# Reshaping a minibinder for a bacterial acyl-CoA dehydrogenase

The target is a bacterial acyl-CoA dehydrogenase.

Target sequence: MIGEPGEGFKIAMSAIDQGRFTVAAGACGLIRACLEASVKYCHERQAFGQEIGRFQLVQQMIAKMVRGYETSRLLVFRAAELKNRGIRNTRETSLAKWHACDCAFEAANDAVQIHGAYGYSNEYPVERYLRNARGAVIYEGTREIHTILQAEYALGYRVDKPLRCPQPPAQGYEAVAARG

Starting binder: MNIERIVRYILENTTDDDIALNAVDFFLRDVDPDGAELARRAAEDPEAFEELKAHYRRLVEEAQ

Computed backbone of the complex, before any changes:
Amino acid sequence: MIGEPGEGFKIAMSAIDQGRFTVAAGACGLIRACLEASVKYCHERQAFGQEIGRFQLVQQMIAKMVRGYETSRLLVFRAAELKNRGIRNTRETSLAKWHACDCAFEAANDAVQIHGAYGYSNEYPVERYLRNARGAVIYEGTREIHTILQAEYALGYRVDKPLRCPQPPAQGYEAVAARG
Amino acid sequence: MNIERIVRYILENTTDDDIALNAVDFFLRDVDPDGAELARRAAEDPEAFEELKAHYRRLVEEAQ
Repeated sequence: MIGEPGEGFKIAMSAIDQGRFTVAAGACGLIRACLEASVKYCHERQAFGQEIGRFQLVQQMIAKMVRGYETSRLLVFRAAELKNRGIRNTRETSLAKWHACDCAFEAANDAVQIHGAYGYSNEYPVERYLRNARGAVIYEGTREIHTILQAEYALGYRVDKPLRCPQPPAQGYEAVAARG
Repeated sequence: MNIERIVRYILENTTDDDIALNAVDFFLRDVDPDGAELARRAAEDPEAFEELKAHYRRLVEEAQ
């Protein structure tokens, strides 16, 4: 029977969930790349007698990249942990993809803004980061699809594991889903 | 967390190489810096990309 070995893992991971997971993790990588490039440039470029990292508008963009990276990273690691355990992670992956891709698009736009005139130079990769982030927002479900999914989960209109009672289940797919 | 299994799945199920390589870099940066550097290089080097895919396929298969 071709479908029986590993069928439980495949049932927990659909092809749609796999693509969304990869995009979410890639968006995290893009946020980090934007942050690192921008921090480096902030120390290299001076304006008005000081590093551009001293200006509060630049600091605001850097702080948003930090916030976006750290929050997206946590959501992706949660989805990754469920994936490793063979537990269905549709809700977690959808949330991670939505958030990480929005943050990556914002980080890439801010990175281009921070680089200013040099942002159009082939010496700096930020324009490629922006193109990649724009693709990530579009691929594997639009923002609208993910917002609907998250609302449906929160309202109880969608469940990955149906309940016999109206209360949210305590069982879940994992507290003691041992690897044994 | 089994990072090698995650990385193998990412590399084998991608339709956009740049997004996949960013994801691999993200997962490997802190646990396999040489692999993360290979992923960053693979964005512009198709042979490095094939090397990365083959390496993680072998690692996961050998662990089974």

Every structure and outcome here is a computer prediction, and none comes from an experiment.

## The first two helices

Trial 1 makes three replacements in the binder: R to Q at position 5, I to M at 10 and R to Q at 29. Predicted affinity is far lower. In the starting design, R5 rests against the target's F9, I10 brushes its Q18 and T22, and R29 forms a salt bridge with its E36. Glutamine has no charge for that bridge, but the variant cannot be placed reliably, so we cannot single out a cause.

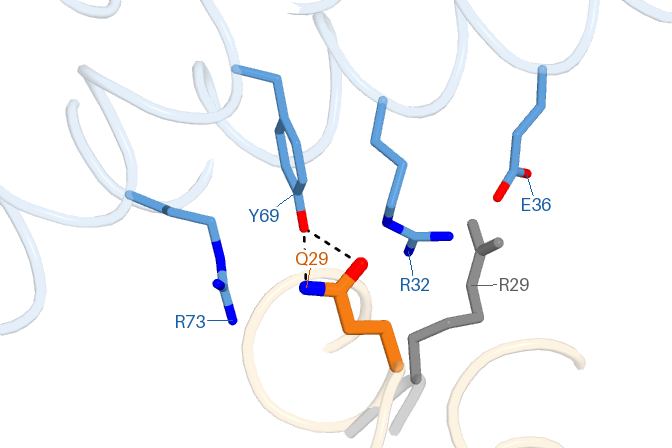
R to Q at position 29 with target R32, E36, Y69 and R73; in close-ups the old side chain is gray, the new one orange and the target blue. The close-ups each come from a single predicted structure, whose polar contacts are dashed; a bond that most other predictions lack is treated as absent in the text.

Trial 2 changes I to H at position 10, N to S at 22 and A to Y at 23. Again, predicted affinity falls a long way. Originally N22 lies against target G26, and A23 against target A25. A contact between two alanines suggests little room for tyrosine, though no dependable structure emerges to confirm it.

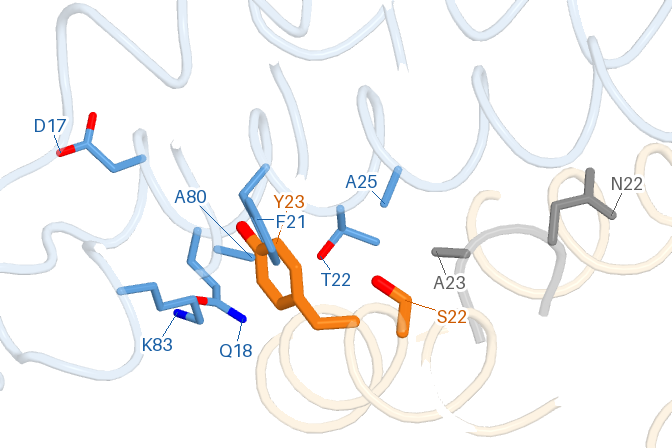
A to Y at 23 and N to S at 22, laid onto the earlier pose, with target residues including F21, T22 and A25.

In trial 3 we have R to M at position 5, F to Y at 26 and R to W at 29, and a much lower predicted affinity. Look at the binder's F26: it nestles among target A25, C28, Y69, R73, V76 and F77. That largely nonpolar pocket may not welcome a hydroxyl group. However, R29's salt bridge is also given up, and the variant's placement is uncertain.

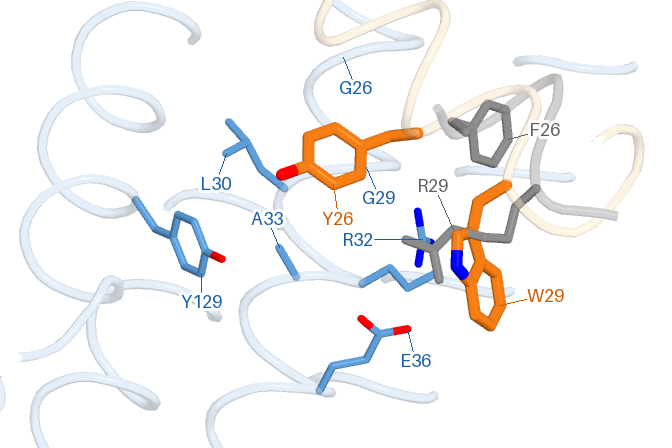
F to Y at 26 and R to W at 29, with target residues including G29, R32 and E36.

Trial 4 pairs the same F to Y at position 26 with M to N at 1 and D to Q at 30. Predicted affinity ends up far below the start. M1 normally covers target F77 and A80, and D30 makes a salt bridge with target R32. So a greasy contact and a charge pair are both at stake, along with the pocket, and no convincing complex tells us which matters.

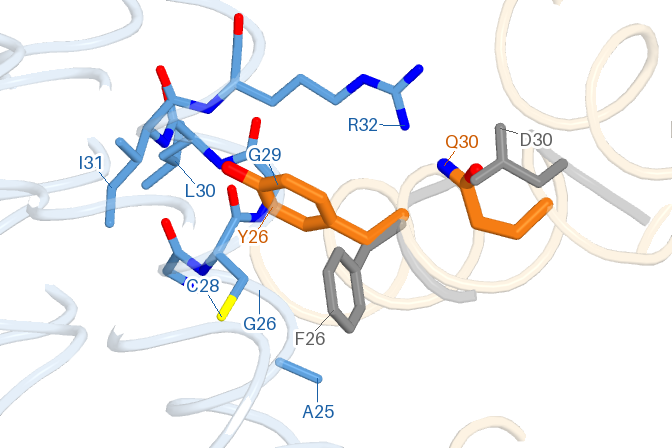
F to Y at 26 and D to Q at 30, laid onto the earlier pose, with target residues including A25, C28 and R32.

Trial 5 is a single replacement, F to W at position 26. It lowers predicted affinity sharply. The binder no longer settles into a clear position, and this time one residue is responsible. Presumably tryptophan's double ring is too bulky for the pocket that holds phenylalanine.

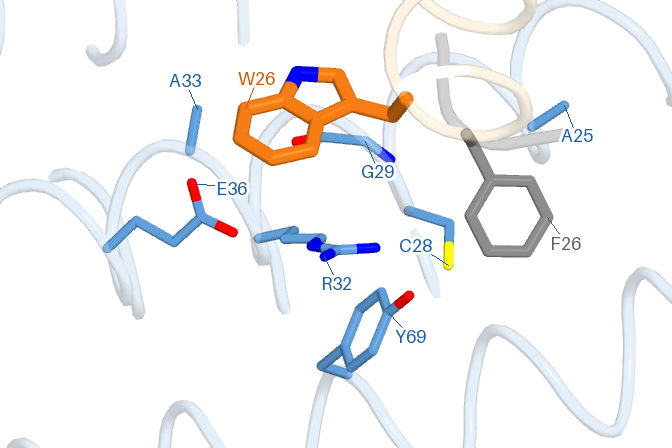
F to W at 26, with target residues including A25, C28 and Y69.

Trial 6 brings Y to D at position 9, N to F at 22 and R to Y at 29. Predicted affinity is higher, and this becomes the running best. Where Y9 touched target F9, Q18 and K83, D9 forms a salt bridge with K83. F22 keeps the contact with target G26 and extends to L30, Y129 and N132; glycine has no side chain, which leaves space for a flat ring.

Meanwhile, Y29 trades the salt bridge to target E36 for a hydrogen bond, and lies against target R32 without arginine's repelling charge. The binder's N2 also gains a backbone hydrogen bond with target N84. All three replacements make chemical sense, and they share the credit.

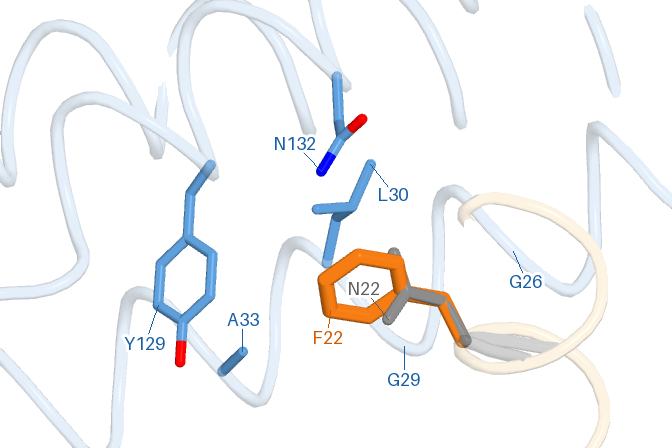
N to F at 22, with target G26, L30, Y129 and N132 among the residues drawn.

## The second helix and its neighbours

Trial 7 tries I to L at position 6, F to W at 22 and A to K at 23. Against the new running best, predicted affinity is far lower. I6 sits by target F21 and N84, F22 over G26, and A23 against A25. Tryptophan and lysine may both crowd these close contacts, but with the arrangement unresolved, that remains an inference.

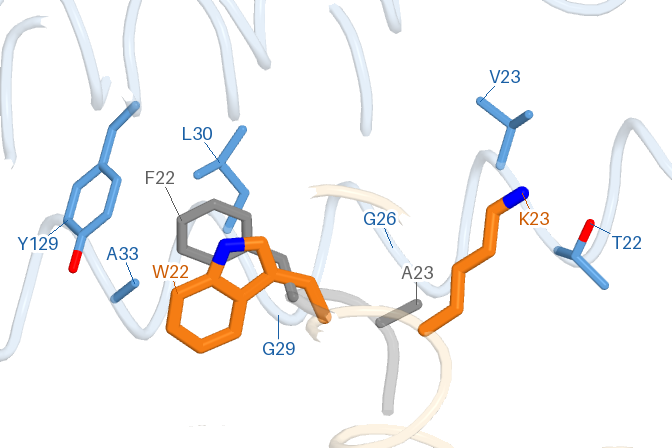
F to W at 22 and A to K at 23, with target residues including T22, G26 and L30.

With D to Y at position 16, Y to L at 29 and E to Q at 44, trial 8 also gives a much lower predicted affinity. D16 only grazes target Y139, and E44 the stretch from E123 to P125. The clearest sacrifice is Y29's hydrogen bond to target E36, which leucine cannot make, although we get no trustworthy structure to inspect.

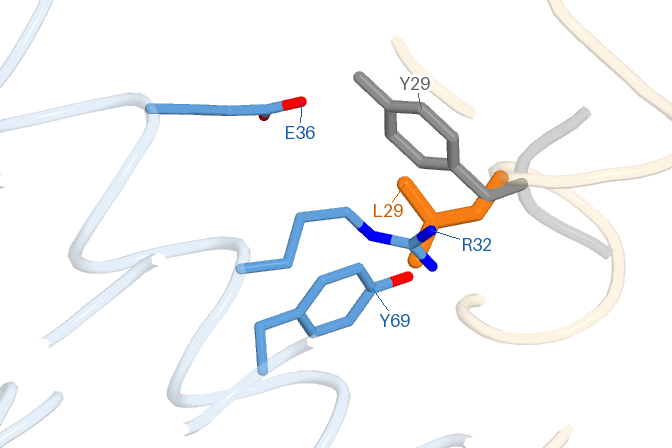
Y to L at 29, laid onto the earlier pose, with target R32, E36 and Y69.

Trial 9 swaps D to M at position 16, D to Q at 18 and F to E at 22. Predicted affinity drops steeply. In the running best, D18 touches target N132 and forms a salt bridge with R128. The variant removes that charge and puts an acid where F22 covers target G26 and L30. Either could explain why it finds no definite seat.

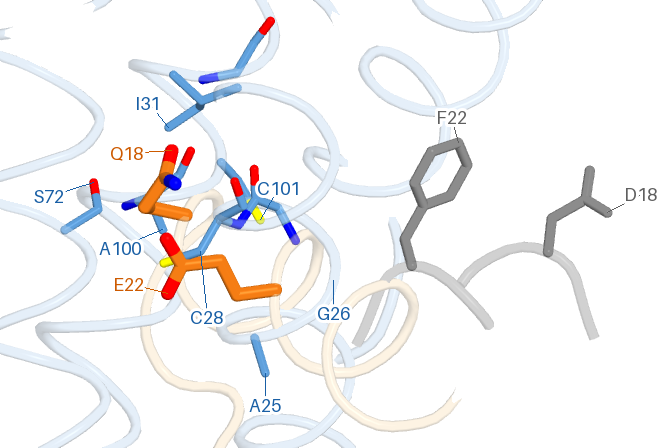
F to E at 22 and D to Q at 18, laid onto the earlier pose, with target residues including A25, G26 and C28.

For trial 10, the replacements are A to Q at position 23, Y to K at 29 and A to Q at 43. The result is a far lower predicted affinity. Glutamine may crowd the spot where A23 meets target A25, and lysine restores a positive charge near target R32. A43 had been resting on target P125. The complex is too uncertain to separate these effects.

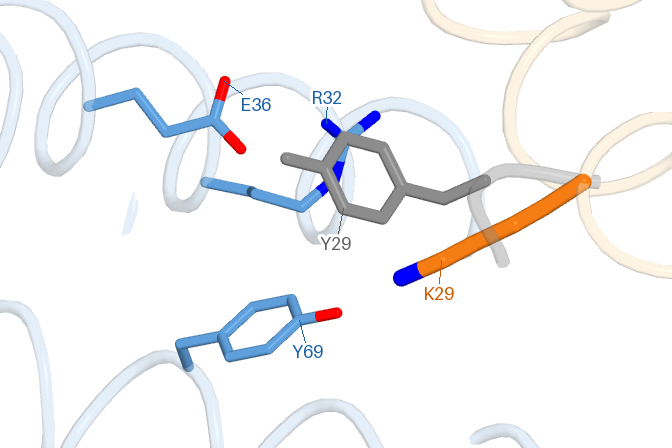
Y to K at 29, with target R32, E36 and Y69.

Trial 11 changes only I to V at position 6. Predicted affinity is about the same, and the running best stays. Valine, one carbon shorter, keeps the contact with target F21 and lets go of N84, suggesting that this side chain's reach to N84 contributes little.

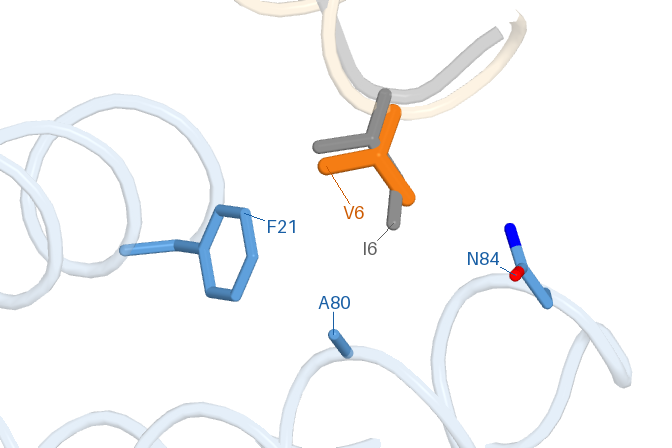
I to V at 6, with target F21, A80 and N84.

## The third helix and the central contacts

Trial 12 takes A to Q at position 43 on its own. Predicted affinity rises, giving us a new running best. Alanine simply touched target P125, whereas the longer, polar glutamine hydrogen-bonds to target R128. The binder's F27 also picks up a contact with target V76. In hindsight, trial 10's loss probably came from its other replacements.

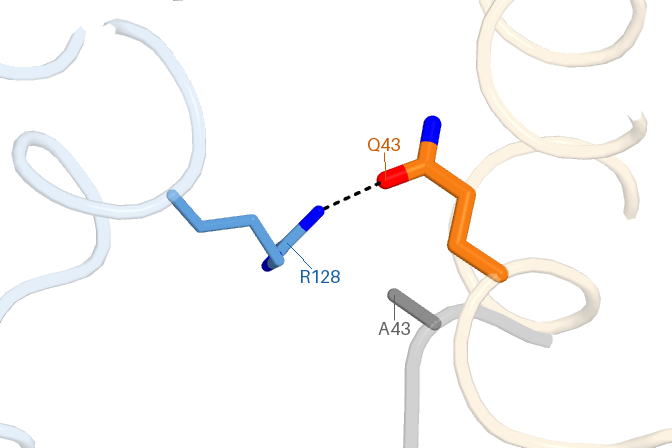
A to Q at 43 with target R128, the old binder laid onto the new pose.

Trial 13 is D to N at position 18, and predicted affinity is far lower. By now D18 only skims target N132. Asparagine holds no lasting contact, the binder shifts, and its I6 loses touch with target K83. Such a faint contact hardly explains so large an effect. Perhaps the negative charge matters, given the earlier pairing with target R128.

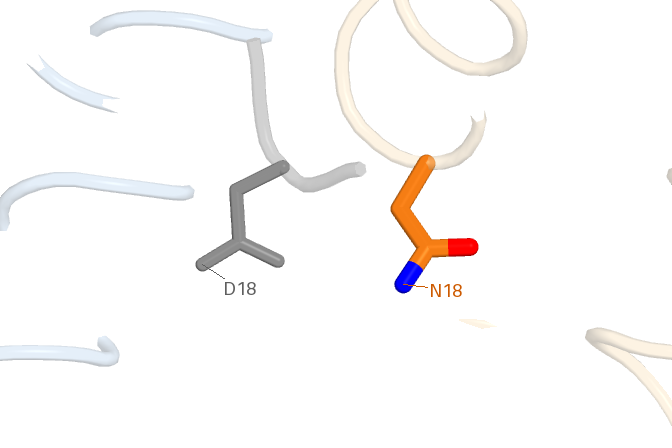
D to N at 18, the old binder laid onto the new pose, with no target residue near enough to draw.

Next, trial 14 makes F to I at position 26. This too leaves predicted affinity much lower. Isoleucine still reaches target C28, Y69 and R73, but loses A25, V76 and F77. Elsewhere, binder I6 parts from target K83, F22 from N132, and D25 loses its backbone hydrogen bond with R32. Taken with the tryptophan result, this suggests the pocket needs phenylalanine's size and shape.

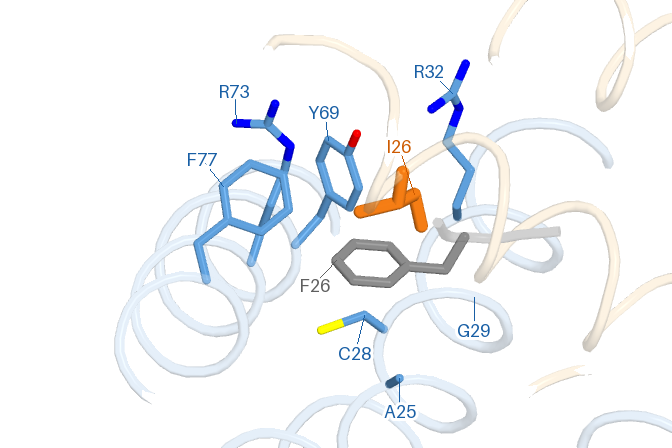
F to I at 26, with target residues including A25, C28, Y69, R73 and F77.

Trial 15 combines D to E at position 18, E to N at 44 and A to L at 48. Predicted affinity is higher, so all three are carried forward. E18 keeps the negative charge and, being longer, makes fuller contact with target N132. N44 gives up the salt bridge E44 had with target R128, and position 48 has no persistent target contact before or after. The contacts explain the gain only partly, and no replacement can claim it alone.

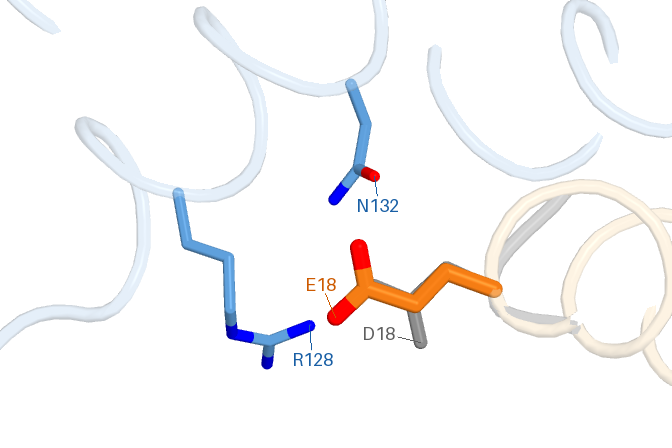
D to E at 18, with target R128 and N132.

Trial 16 introduces N to Y at position 13, F to Q at 22 and D to W at 25. Down goes predicted affinity, by a wide margin. N13 touches target Q18, F22 covers G26, G29, L30 and Y129, and D25 holds R32 through a salt bridge and a backbone hydrogen bond. Losing the ring or the charge could be costly, but the variant's position cannot be pinned down.

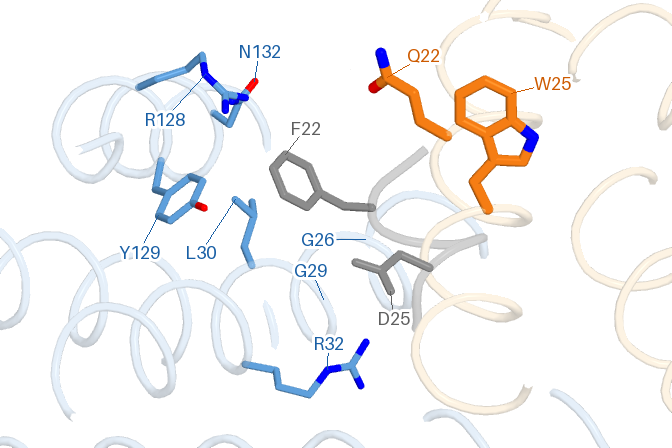
F to Q at 22 and D to W at 25, laid onto the earlier pose, with target residues including G26, L30, R32 and Y129.

## The whole interface

The best design overall comes from trial 15 and carries the replacements of trials 6, 12 and 15. Its interface is confidently modelled, and its predicted affinity is far higher than the start's.

Final binder: MNIERIVRDILENTTDDEIALFAVDFFLYDVDPDGAELARRAQNDPELFEELKAHYRRLVEEAQ

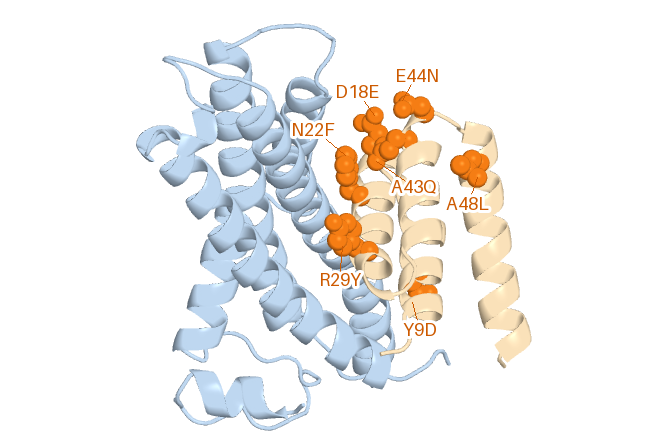
The final complex, target pale blue and binder pale orange, with side chains that differ from the start as orange spheres.

So what does this target want? The predictions favor a nonpolar centre on the binder's second helix. F26 fills the pocket by target C28, Y69 and V76, F27 lies against F21, F77 and A80, and F22 covers G26 and L30. Position 23 stays small, while M1 and a branched I or V at position 6 extend the nonpolar surface.

Around that centre, they favor matched polar partners: binder D9 for target K83, D25 for R32, Y29 for E36, and an acid at 18 near N132. Glutamine at 43 helps when introduced, although its bond to target R128 is not among the final design's main contacts.

The clearest things to avoid are W or I at position 26 and neutral N at 18, each of which sharply lowers predicted affinity by itself. Bulk at 23, tyrosine at 26, and giving up F22 or Y29 also look unfavorable, though that evidence comes only from combined replacements.